A helical glycine lay at the heart of the site on the target, a DUF6894 domain-containing protein from Sphingomonadales. Having no side chain, it left a stretch of backbone exposed among larger neighbours, with strands and a loop close by.

Target sequence: MPHFHFHVSNGTGETRDEEGVDLPDLDAAHARALSGIRSILREELGRGVLDFGGMIRITDPQGRLVREVPFDSAVEVRRSGRPR

The binder was a 124-residue nanobody, numbered here sequentially along the chain rather than by an antibody scheme.

Starting sequence: QLQLVESGGGLVQAGGSLRLSCTASGRTDFMGWFRQGPGKEREFVASILVALSIIYYADSVKGRFTISRDNAKNTLYLQMNSLKSEDTAVYYCAKLPNFSLNPSEYLNNPDNVWGKGTRVTVSS

Backbone model:
Amino acid sequence: MPHFHFHVSNGTGETRDEEGVDLPDLDAAHARALSGIRSILREELGRGVLDFGGMIRITDPQGRLVREVPFDSAVEVRRSGRPR
Amino acid sequence: QLQLVESGGGLVQAGGSLRLSCTASGRTDFMGWFRQGPGKEREFVASILVALSIIYYADSVKGRFTISRDNAKNTLYLQMNSLKSEDTAVYYCAKLPNFSLNPSEYLNNPDNVWGKGTRVTVSS
Repeated sequence: MPHFHFHVSNGTGETRDEEGVDLPDLDAAHARALSGIRSILREELGRGVLDFGGMIRITDPQGRLVREVPFDSAVEVRRSGRPR
Repeated sequence: QLQLVESGGGLVQAGGSLRLSCTASGRTDFMGWFRQGPGKEREFVASILVALSIIYYADSVKGRFTISRDNAKNTLYLQMNSLKSEDTAVYYCAKLPNFSLNPSEYLNNPDNVWGKGTRVTVSS
């Protein structure tokens, strides 16, 4: 199975994924990145903050960028109803 | 308020093994282990971002320590093998407020939630 690394960046810096993980394909890696972003956002929301300025960079074992997943691509923000 | 309770510390001979546990009172996705040796400042040991299984170790413990998580029990573990006298310290579990793994930023961040610590003594 292909090996992917998930490097996370935001306004405080970059968190490098040194070990990586084996996944069937890039679609599986992308789905995992989305799940990770949602978990990060959930923690921040618990503190009353929602910051979409970060991203996950998915790389191969040689550090080559395979896909970039911005935080705001992991959620859909809806404003149902009318502003009052 | 999130509470963290460490356990599993004790006295062990050099070359031995010990497993620390940290039970969290609520869900947390970014956690770590730190330690403070006698007369030393607190230092980073290991961290995990649970959702992505991103794991980071201090160079001094790589290959000897393994961090892991039991999500069903909200429990973080640190398996410590091949223990050395230099590993003698109070070990602290922490919830980290963001996904940065820069240890310097964690040690000074007022939003960290710290456990009370568990003492590990490695005898030669």

Every structure and every shift in binding came from computation, not measurement. Each mutant was made from, and compared with, the best design up to that point, called the baseline.

## Leu49Phe and Ser53Asn

Binder Leu49 rested against target Ile40, and binder Ser53 grazed target Arg32. Together, Leu49Phe and Ser53Asn pushed predicted binding upward, and both were kept. Phe49 spread over target Gly36, Ser39 and Ile40, while Asn53 stayed as marginal as the serine. A flat ring covering the exposed helix was the likelier explanation, although the two mutations were not separated.

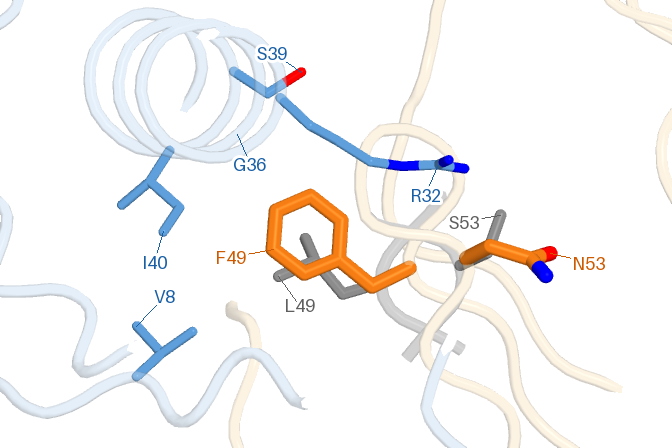
Leu49Phe and Ser53Asn, with old side chains gray and new ones orange, beside target Val8, Arg32, Gly36, Ser39 and Ile40 in blue. Dashes in these pictures mark polar contacts in a single prediction; the discussion ignores those that don't recur across predictions.

## Phe30Tyr and Pro97Ala

Binder Phe30 lay against target Ile40 and Glu43, and Pro97 made a backbone hydrogen bond with target Arg47. The mutant carrying Phe30Tyr and Pro97Ala fell far short of the baseline in predicted binding. It could not be placed reliably on the target, so its contacts were unknown. Burying a hydroxyl or loosening a proline-stiffened loop could each have been costly.

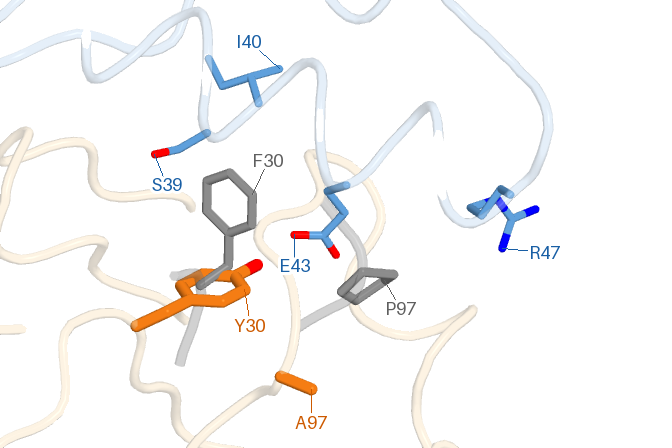
Phe30Tyr and Pro97Ala near target Ser39, Ile40, Glu43 and Arg47.

## Ile55Leu and Pro97Asn

Binder Ile55 only brushed target Glu19, while Pro97 had its backbone bond to target Arg47. Against the baseline, Ile55Leu with Pro97Asn was predicted to leave a much poorer binder. No trustworthy arrangement of the complex emerged. Both mutants lacking the proline had fared badly, suggesting that its rigidity mattered, but each carried a second mutation.

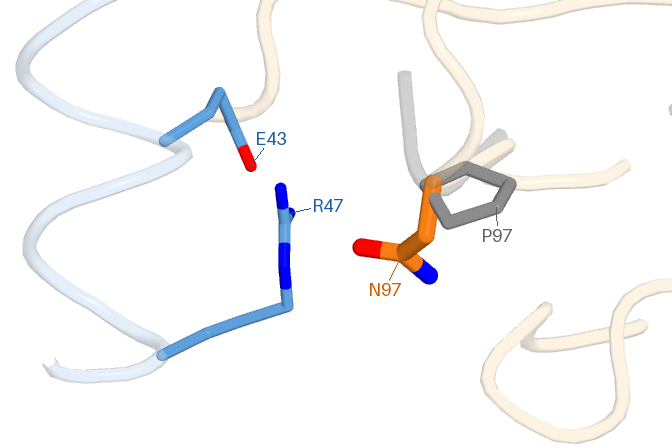
Pro97Asn, overlaid on the baseline's pose, near target Glu43 and Arg47.

## Arg27Glu and Ala51Trp

Binder Arg27 leaned on target Arg42 despite their shared positive charge, and Ala51 skimmed target Arg32, Gly36 and Ser39. Given Arg27Glu and Ala51Trp, computed binding dropped steeply. The binder's position became uncertain. Glutamate should have eased the charge repulsion, so tryptophan's bulk so near the helix was the more natural suspect, though an unproven one.

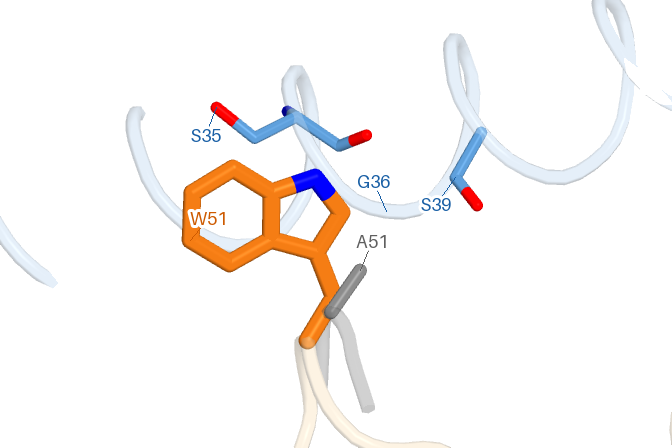
Ala51Trp beside target Ser35, Gly36 and Ser39.

## Asp29Ala and Leu101Ile

Binder Asp29 hydrogen-bonded to target Ser39 and formed a salt bridge with Arg42, close to the like-charged Glu43. Binder Leu101 sat against target Thr15. What Asp29Ala and Leu101Ile produced was weaker predicted binding. The model gave no dependable geometry, but alanine could supply neither of the aspartate's polar interactions, which may have accounted for the loss.

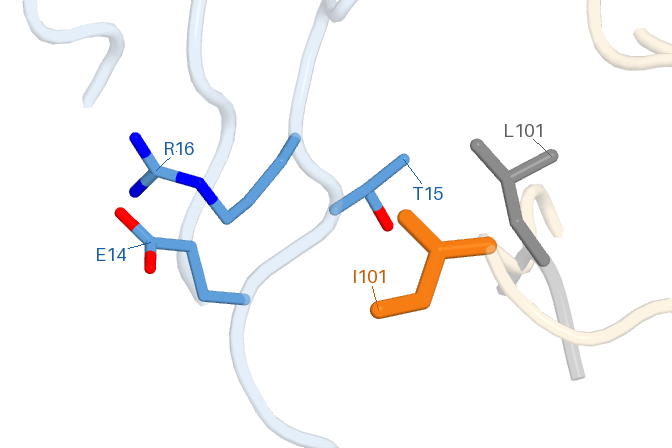
Leu101Ile, overlaid on the baseline's pose, beside target Glu14, Thr15 and Arg16.

## Asp29Tyr and Phe99Leu

Binder Asp29 linked target Ser39 and Arg42, while Phe99 touched the target's strands at Val8 and Thr15. The pairing of Asp29Tyr and Phe99Leu was unfavorable for modelled binding. With the complex again poorly defined, only chemistry offered a reason: one mutation removed the charge facing the arginine, and the other shrank a hydrophobic surface.

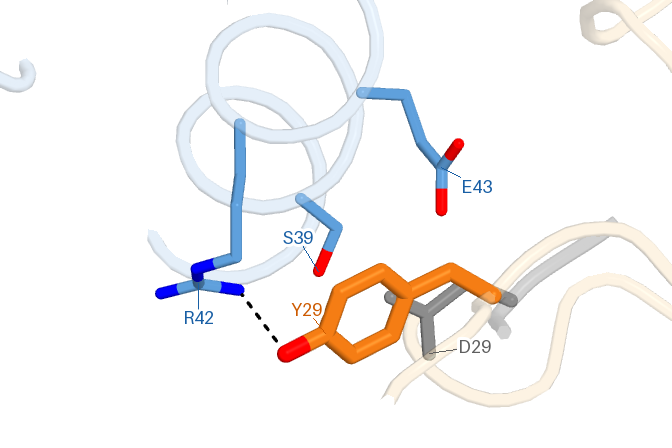
Asp29Tyr near target Ser39, Arg42 and Glu43.

## Asp29Ala and Ala51Val

Binder Asp29 held target Ser39 and Arg42, and Ala51 just reached the same helix around target Gly36. Asp29Ala with Ala51Val pushed predicted binding sharply downward. No reliable contacts could be read. Loss of the aspartate was common to three weakened mutants, which cast suspicion on it and left the valine's own effect unresolved.

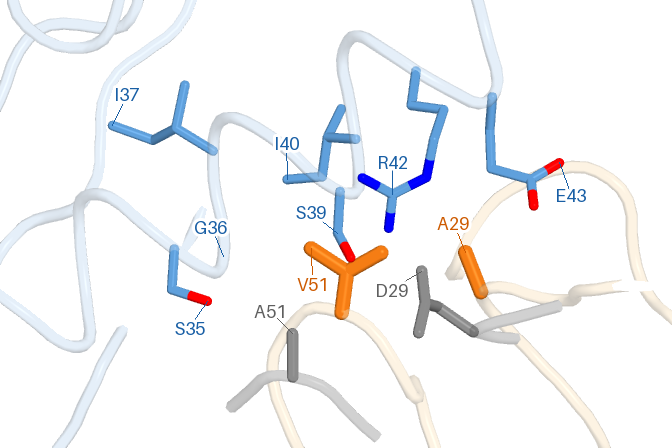
Asp29Ala and Ala51Val, overlaid on the baseline's pose, near target Ser35, Gly36, Ser39, Arg42 and Glu43.

## Ile55Lys

Binder Ile55 offered a hydrocarbon side chain to the acidic target Glu19 and scarcely met it. The mutant carrying Ile55Lys far outperformed the baseline in predicted binding and took its place. Lys55 formed a salt bridge with that glutamate. As a lone mutation it earned the credit, probably because lysine had both the reach and the charge to engage this target loop.

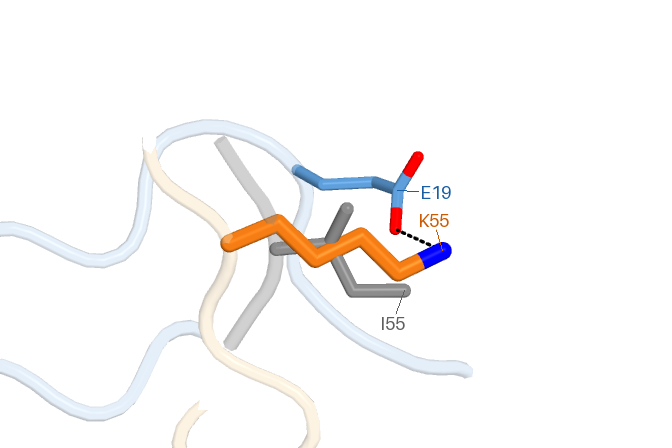
Ile55Lys beside target Glu19.

## Asp29Tyr and Phe99Tyr

In the new baseline, binder Asp29 still bonded to target Ser39 and Arg42, and Phe99 rested on target Thr15. Asp29Tyr with Phe99Tyr was predicted to leave a far poorer binder. Tyr29 touched target Ser39 and hydrogen-bonded to Arg42, while Tyr99 shifted onto target Val8 and Ile40 and hydrogen-bonded to Asn10. Contacts also changed around binder Arg27 and Leu52. The new hydrogen bonds apparently could not repay the lost salt bridge and these rearrangements.

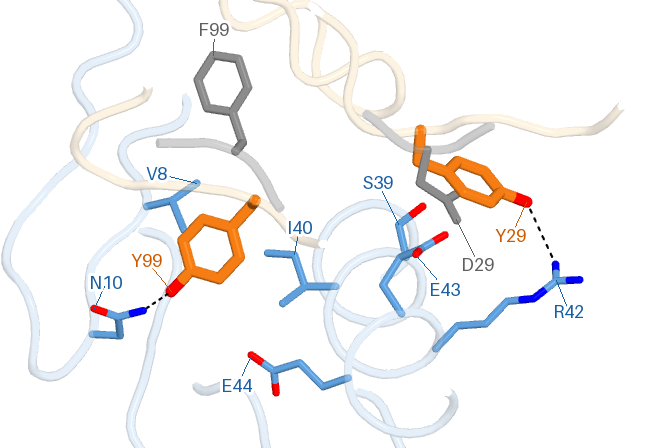
Asp29Tyr and Phe99Tyr near target Val8, Asn10, Ser39, Ile40 and Arg42.

## Phe30Asn and Lys95Tyr

Binder Phe30 covered target Ser39, Ile40 and Glu43, and binder Lys95 made a salt bridge with that same glutamate. Given Phe30Asn and Lys95Tyr, modelled binding fell a long way. Asn30 hardly reached target Glu43, and Tyr95 found no lasting partner. A hydrophobic contact and a charge pair had vanished together, and either or both could have been responsible.

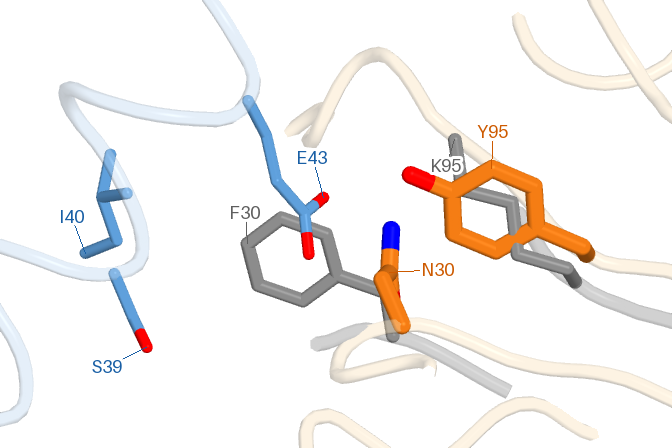
Phe30Asn and Lys95Tyr near target Ser39, Ile40 and Glu43.

## Asp29Trp and Leu101Pro

Binder Asp29 made its polar bonds to target Ser39 and Arg42, and Leu101 contacted target Thr15. Asp29Trp and Leu101Pro produced much weaker predicted binding. Trp29 lay against both helix residues without bonding to either, and binder Arg27 lost touch with target Arg42. Pro101 merely grazed target Glu14 and Thr15. Bulk seemed a poor substitute for charge, though the thinner strand contact may also have contributed.

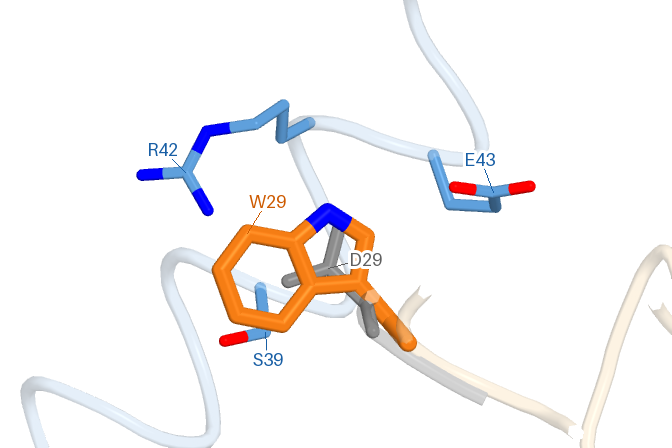
Asp29Trp beside target Ser39, Arg42 and Glu43.

## Ala51Asp and Asn112Ala

Binder Ala51 lightly touched target Arg32, Ser35, Gly36 and Ser39, whereas binder Asn112 had no consistent contact. Ala51Asp with Asn112Ala was unfavorable for computed binding. Asp51 hydrogen-bonded to both target serines, but binder Asp29 lost its own bond to Ser39. The aspartates may have competed, and stripping water from a carboxylate probably carried a cost that small packing gains elsewhere did not cover.

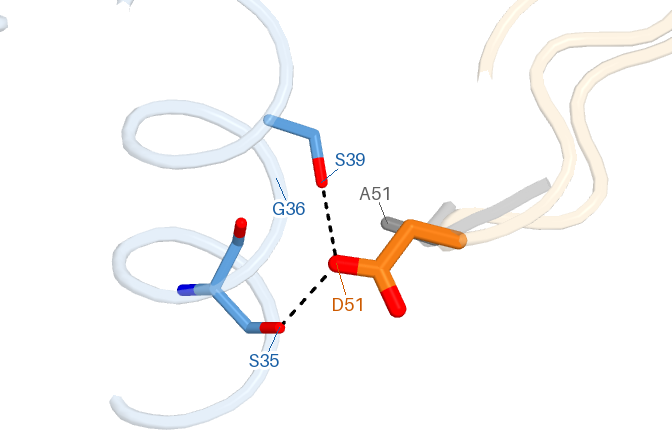
Ala51Asp beside target Ser35, Gly36 and Ser39.

## Ala51Val and Asn53Ser

Binder Ala51 was still loosely set against the target helix, and Asn53 brushed target Glu19 and Arg32. Ala51Val and Asn53Ser, the latter restoring the starting residue, moved predicted binding upward. Both entered the baseline. Val51 settled onto target Ser35 and Gly36, while Ser53 only skimmed target Asp17. A modest hydrophobic enlargement plausibly filled a gap, although valine was never tested alone and had not rescued the mutant lacking binder Asp29.

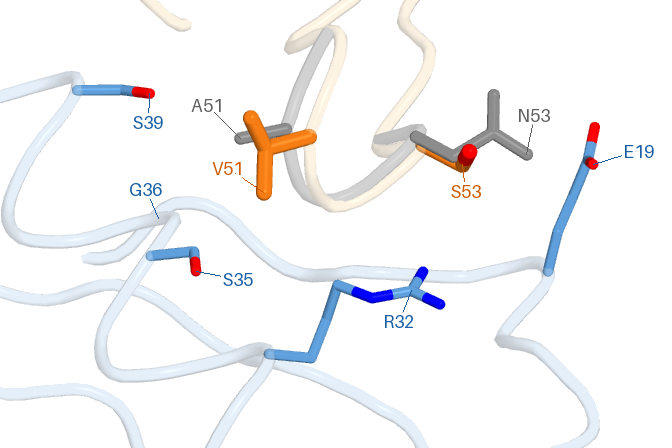
Ala51Val and Asn53Ser near target Glu19, Arg32, Ser35, Gly36 and Ser39.

## Phe49His and Leu101Val

Binder Phe49 covered target Gly36, Ser39 and Ile40, and Leu101 met target Thr15. The mutant carrying Phe49His and Leu101Val greatly underperformed the baseline in modelled binding. His49 traded the packing for a hydrogen bond to target Ser39, and binder Phe30 also lost its hold on the helix. Val101 touched target Gly13, Glu14 and Thr15, so the damage more likely came from the smaller, more polar ring.

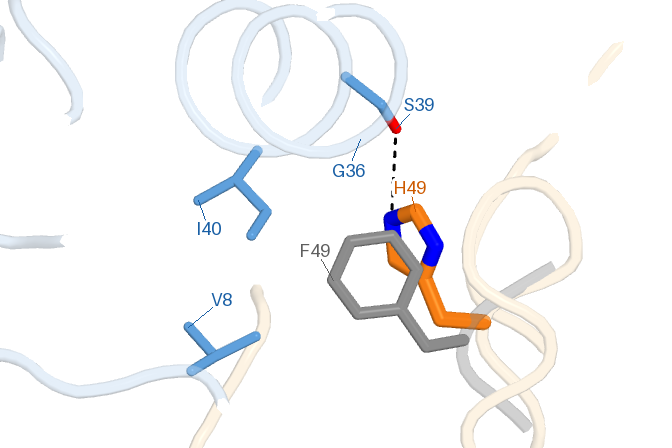
Phe49His among target Val8, Gly36, Ser39 and Ile40.

## Phe49Trp

Binder Phe49, lying across target Gly36, Ser39 and Ile40, was next changed alone. Phe49Trp was predicted to make the nanobody a much poorer binder. Trp49 kept target Gly36 and Ile40, reached Val8 and hydrogen-bonded to Ser39, while binder Asp29 lost its bond to that serine. The larger ring probably disturbed a close fit, showing how a residue could gain contacts at its neighbours' expense.

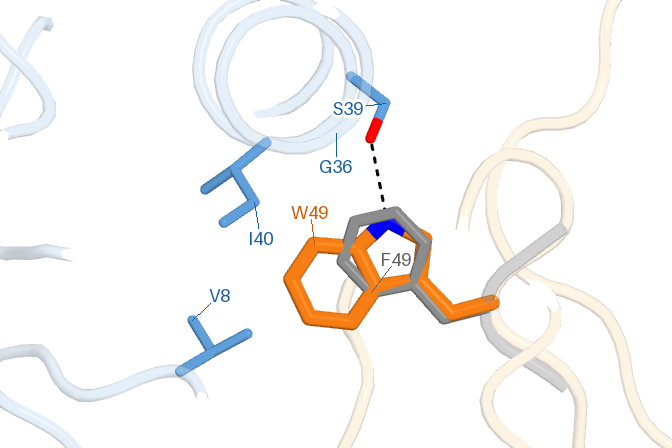
Phe49Trp among target Val8, Gly36, Ser39 and Ile40.

## Leu52Ile

Binder Leu52 reached between helix and strand to touch target Phe6, Arg32 and Gly36. Given Leu52Ile, predicted binding dropped heavily. Of those partners, Ile52 kept only Arg32. The two side chains were equal in size, so shape was the likely cause: branching nearer the backbone seemed to keep isoleucine out of the recess.

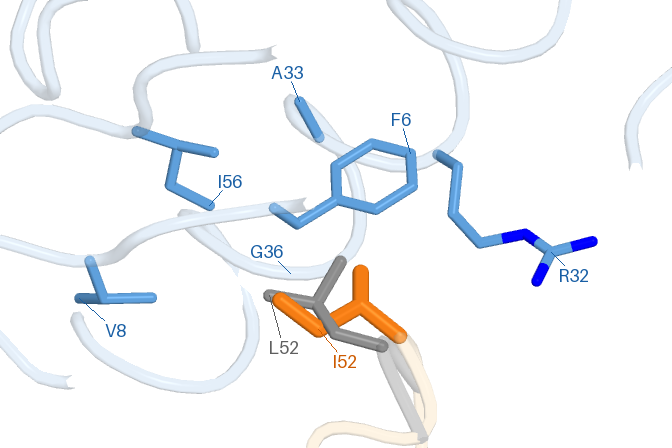
Leu52Ile among target Phe6, Val8, Arg32, Ala33, Gly36 and Ile56.

## Leu96Val and Leu101Val

Binder Leu96 made glancing contact with target Glu43, and Leu101 rested on target Thr15. Leu96Val and Leu101Val produced essentially unaltered predicted binding, and the baseline was retained. Val96 had no persistent contact, while Val101 still met the threonine. Both positions apparently tolerated a shorter side chain, which strengthened the case against histidine in the earlier Phe49His and Leu101Val pair.

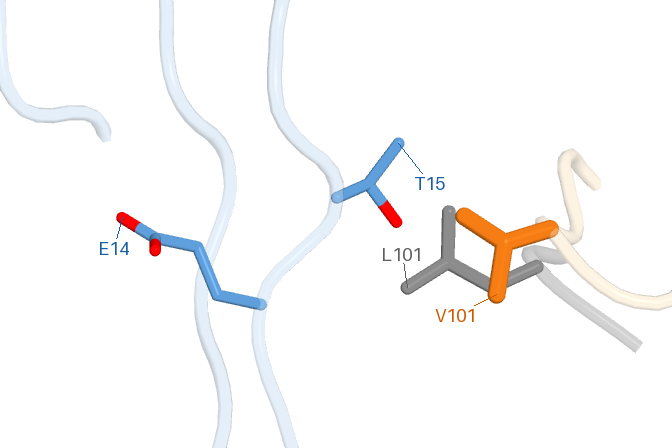
Leu101Val beside target Glu14 and Thr15.

## Tyr56Leu and Leu101His

Binder Tyr56 had no stable partner on the target, and Leu101 lay against target Thr15. Tyr56Leu with Leu101His was favorable for predicted binding, and both were kept. Leu56 now touched target Thr15, while His101 contacted target Gly13 and Thr15 and made a backbone hydrogen bond with the latter. A closer fit along this strand was a reasonable explanation, with the credit undivided between the mutations.

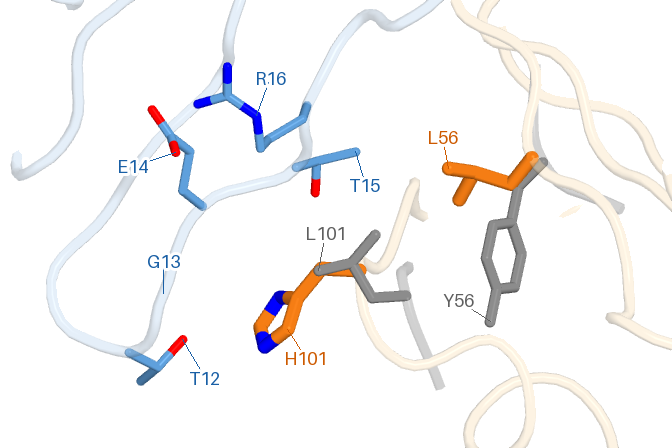
Tyr56Leu and Leu101His along target Thr12, Gly13, Glu14, Thr15 and Arg16.

## The best design and what the target favored

That mutant was the best overall, with a confidently modelled interface and predicted binding far above the start. It differed from the starting nanobody by Leu49Phe, Ala51Val, Ile55Lys, Tyr56Leu and Leu101His.

Final sequence: QLQLVESGGGLVQAGGSLRLSCTASGRTDFMGWFRQGPGKEREFVASIFVVLSIKLYADSVKGRFTISRDNAKNTLYLQMNSLKSEDTAVYYCAKLPNFSHNPSEYLNNPDNVWGKGTRVTVSS

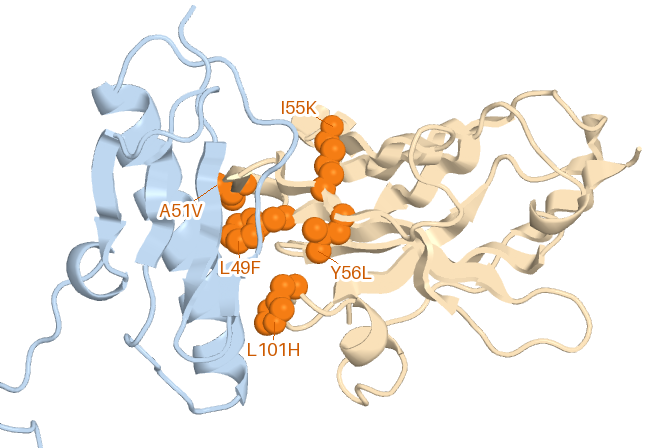
The whole final complex, with the target pale blue, the binder pale orange and the side chains that differ from the start as orange spheres.

The predictions favored a closely fitted hydrophobic centre over target Gly36 and Ile40, supplied by binder Phe30, Phe49, Val51 and Leu52. Single mutations gave the clearest guidance: phenylalanine over tryptophan at position 49, and leucine over isoleucine at 52. Paired mutations suggested keeping phenylalanine at 30 and a small nonpolar side chain at 51.

Around that centre, they favored complementary charges, with binder Lys55 facing target Glu19, binder Asp29 facing target Arg42, and binder Lys95 facing target Glu43. Only the first was isolated, but every mutant lacking Asp29 lost ground, as did both lacking binder Pro97, the partner of target Arg47. The strand around target Thr15 seemed more permissive, accepting leucine, valine or histidine at binder position 101 and doing best with Leu56, Phe99 and His101 together.

The predictions argued against giving up a salt bridge for bulk, crowding the helix with tryptophan, or placing polar groups in the hydrophobic centre, even when they made new hydrogen bonds.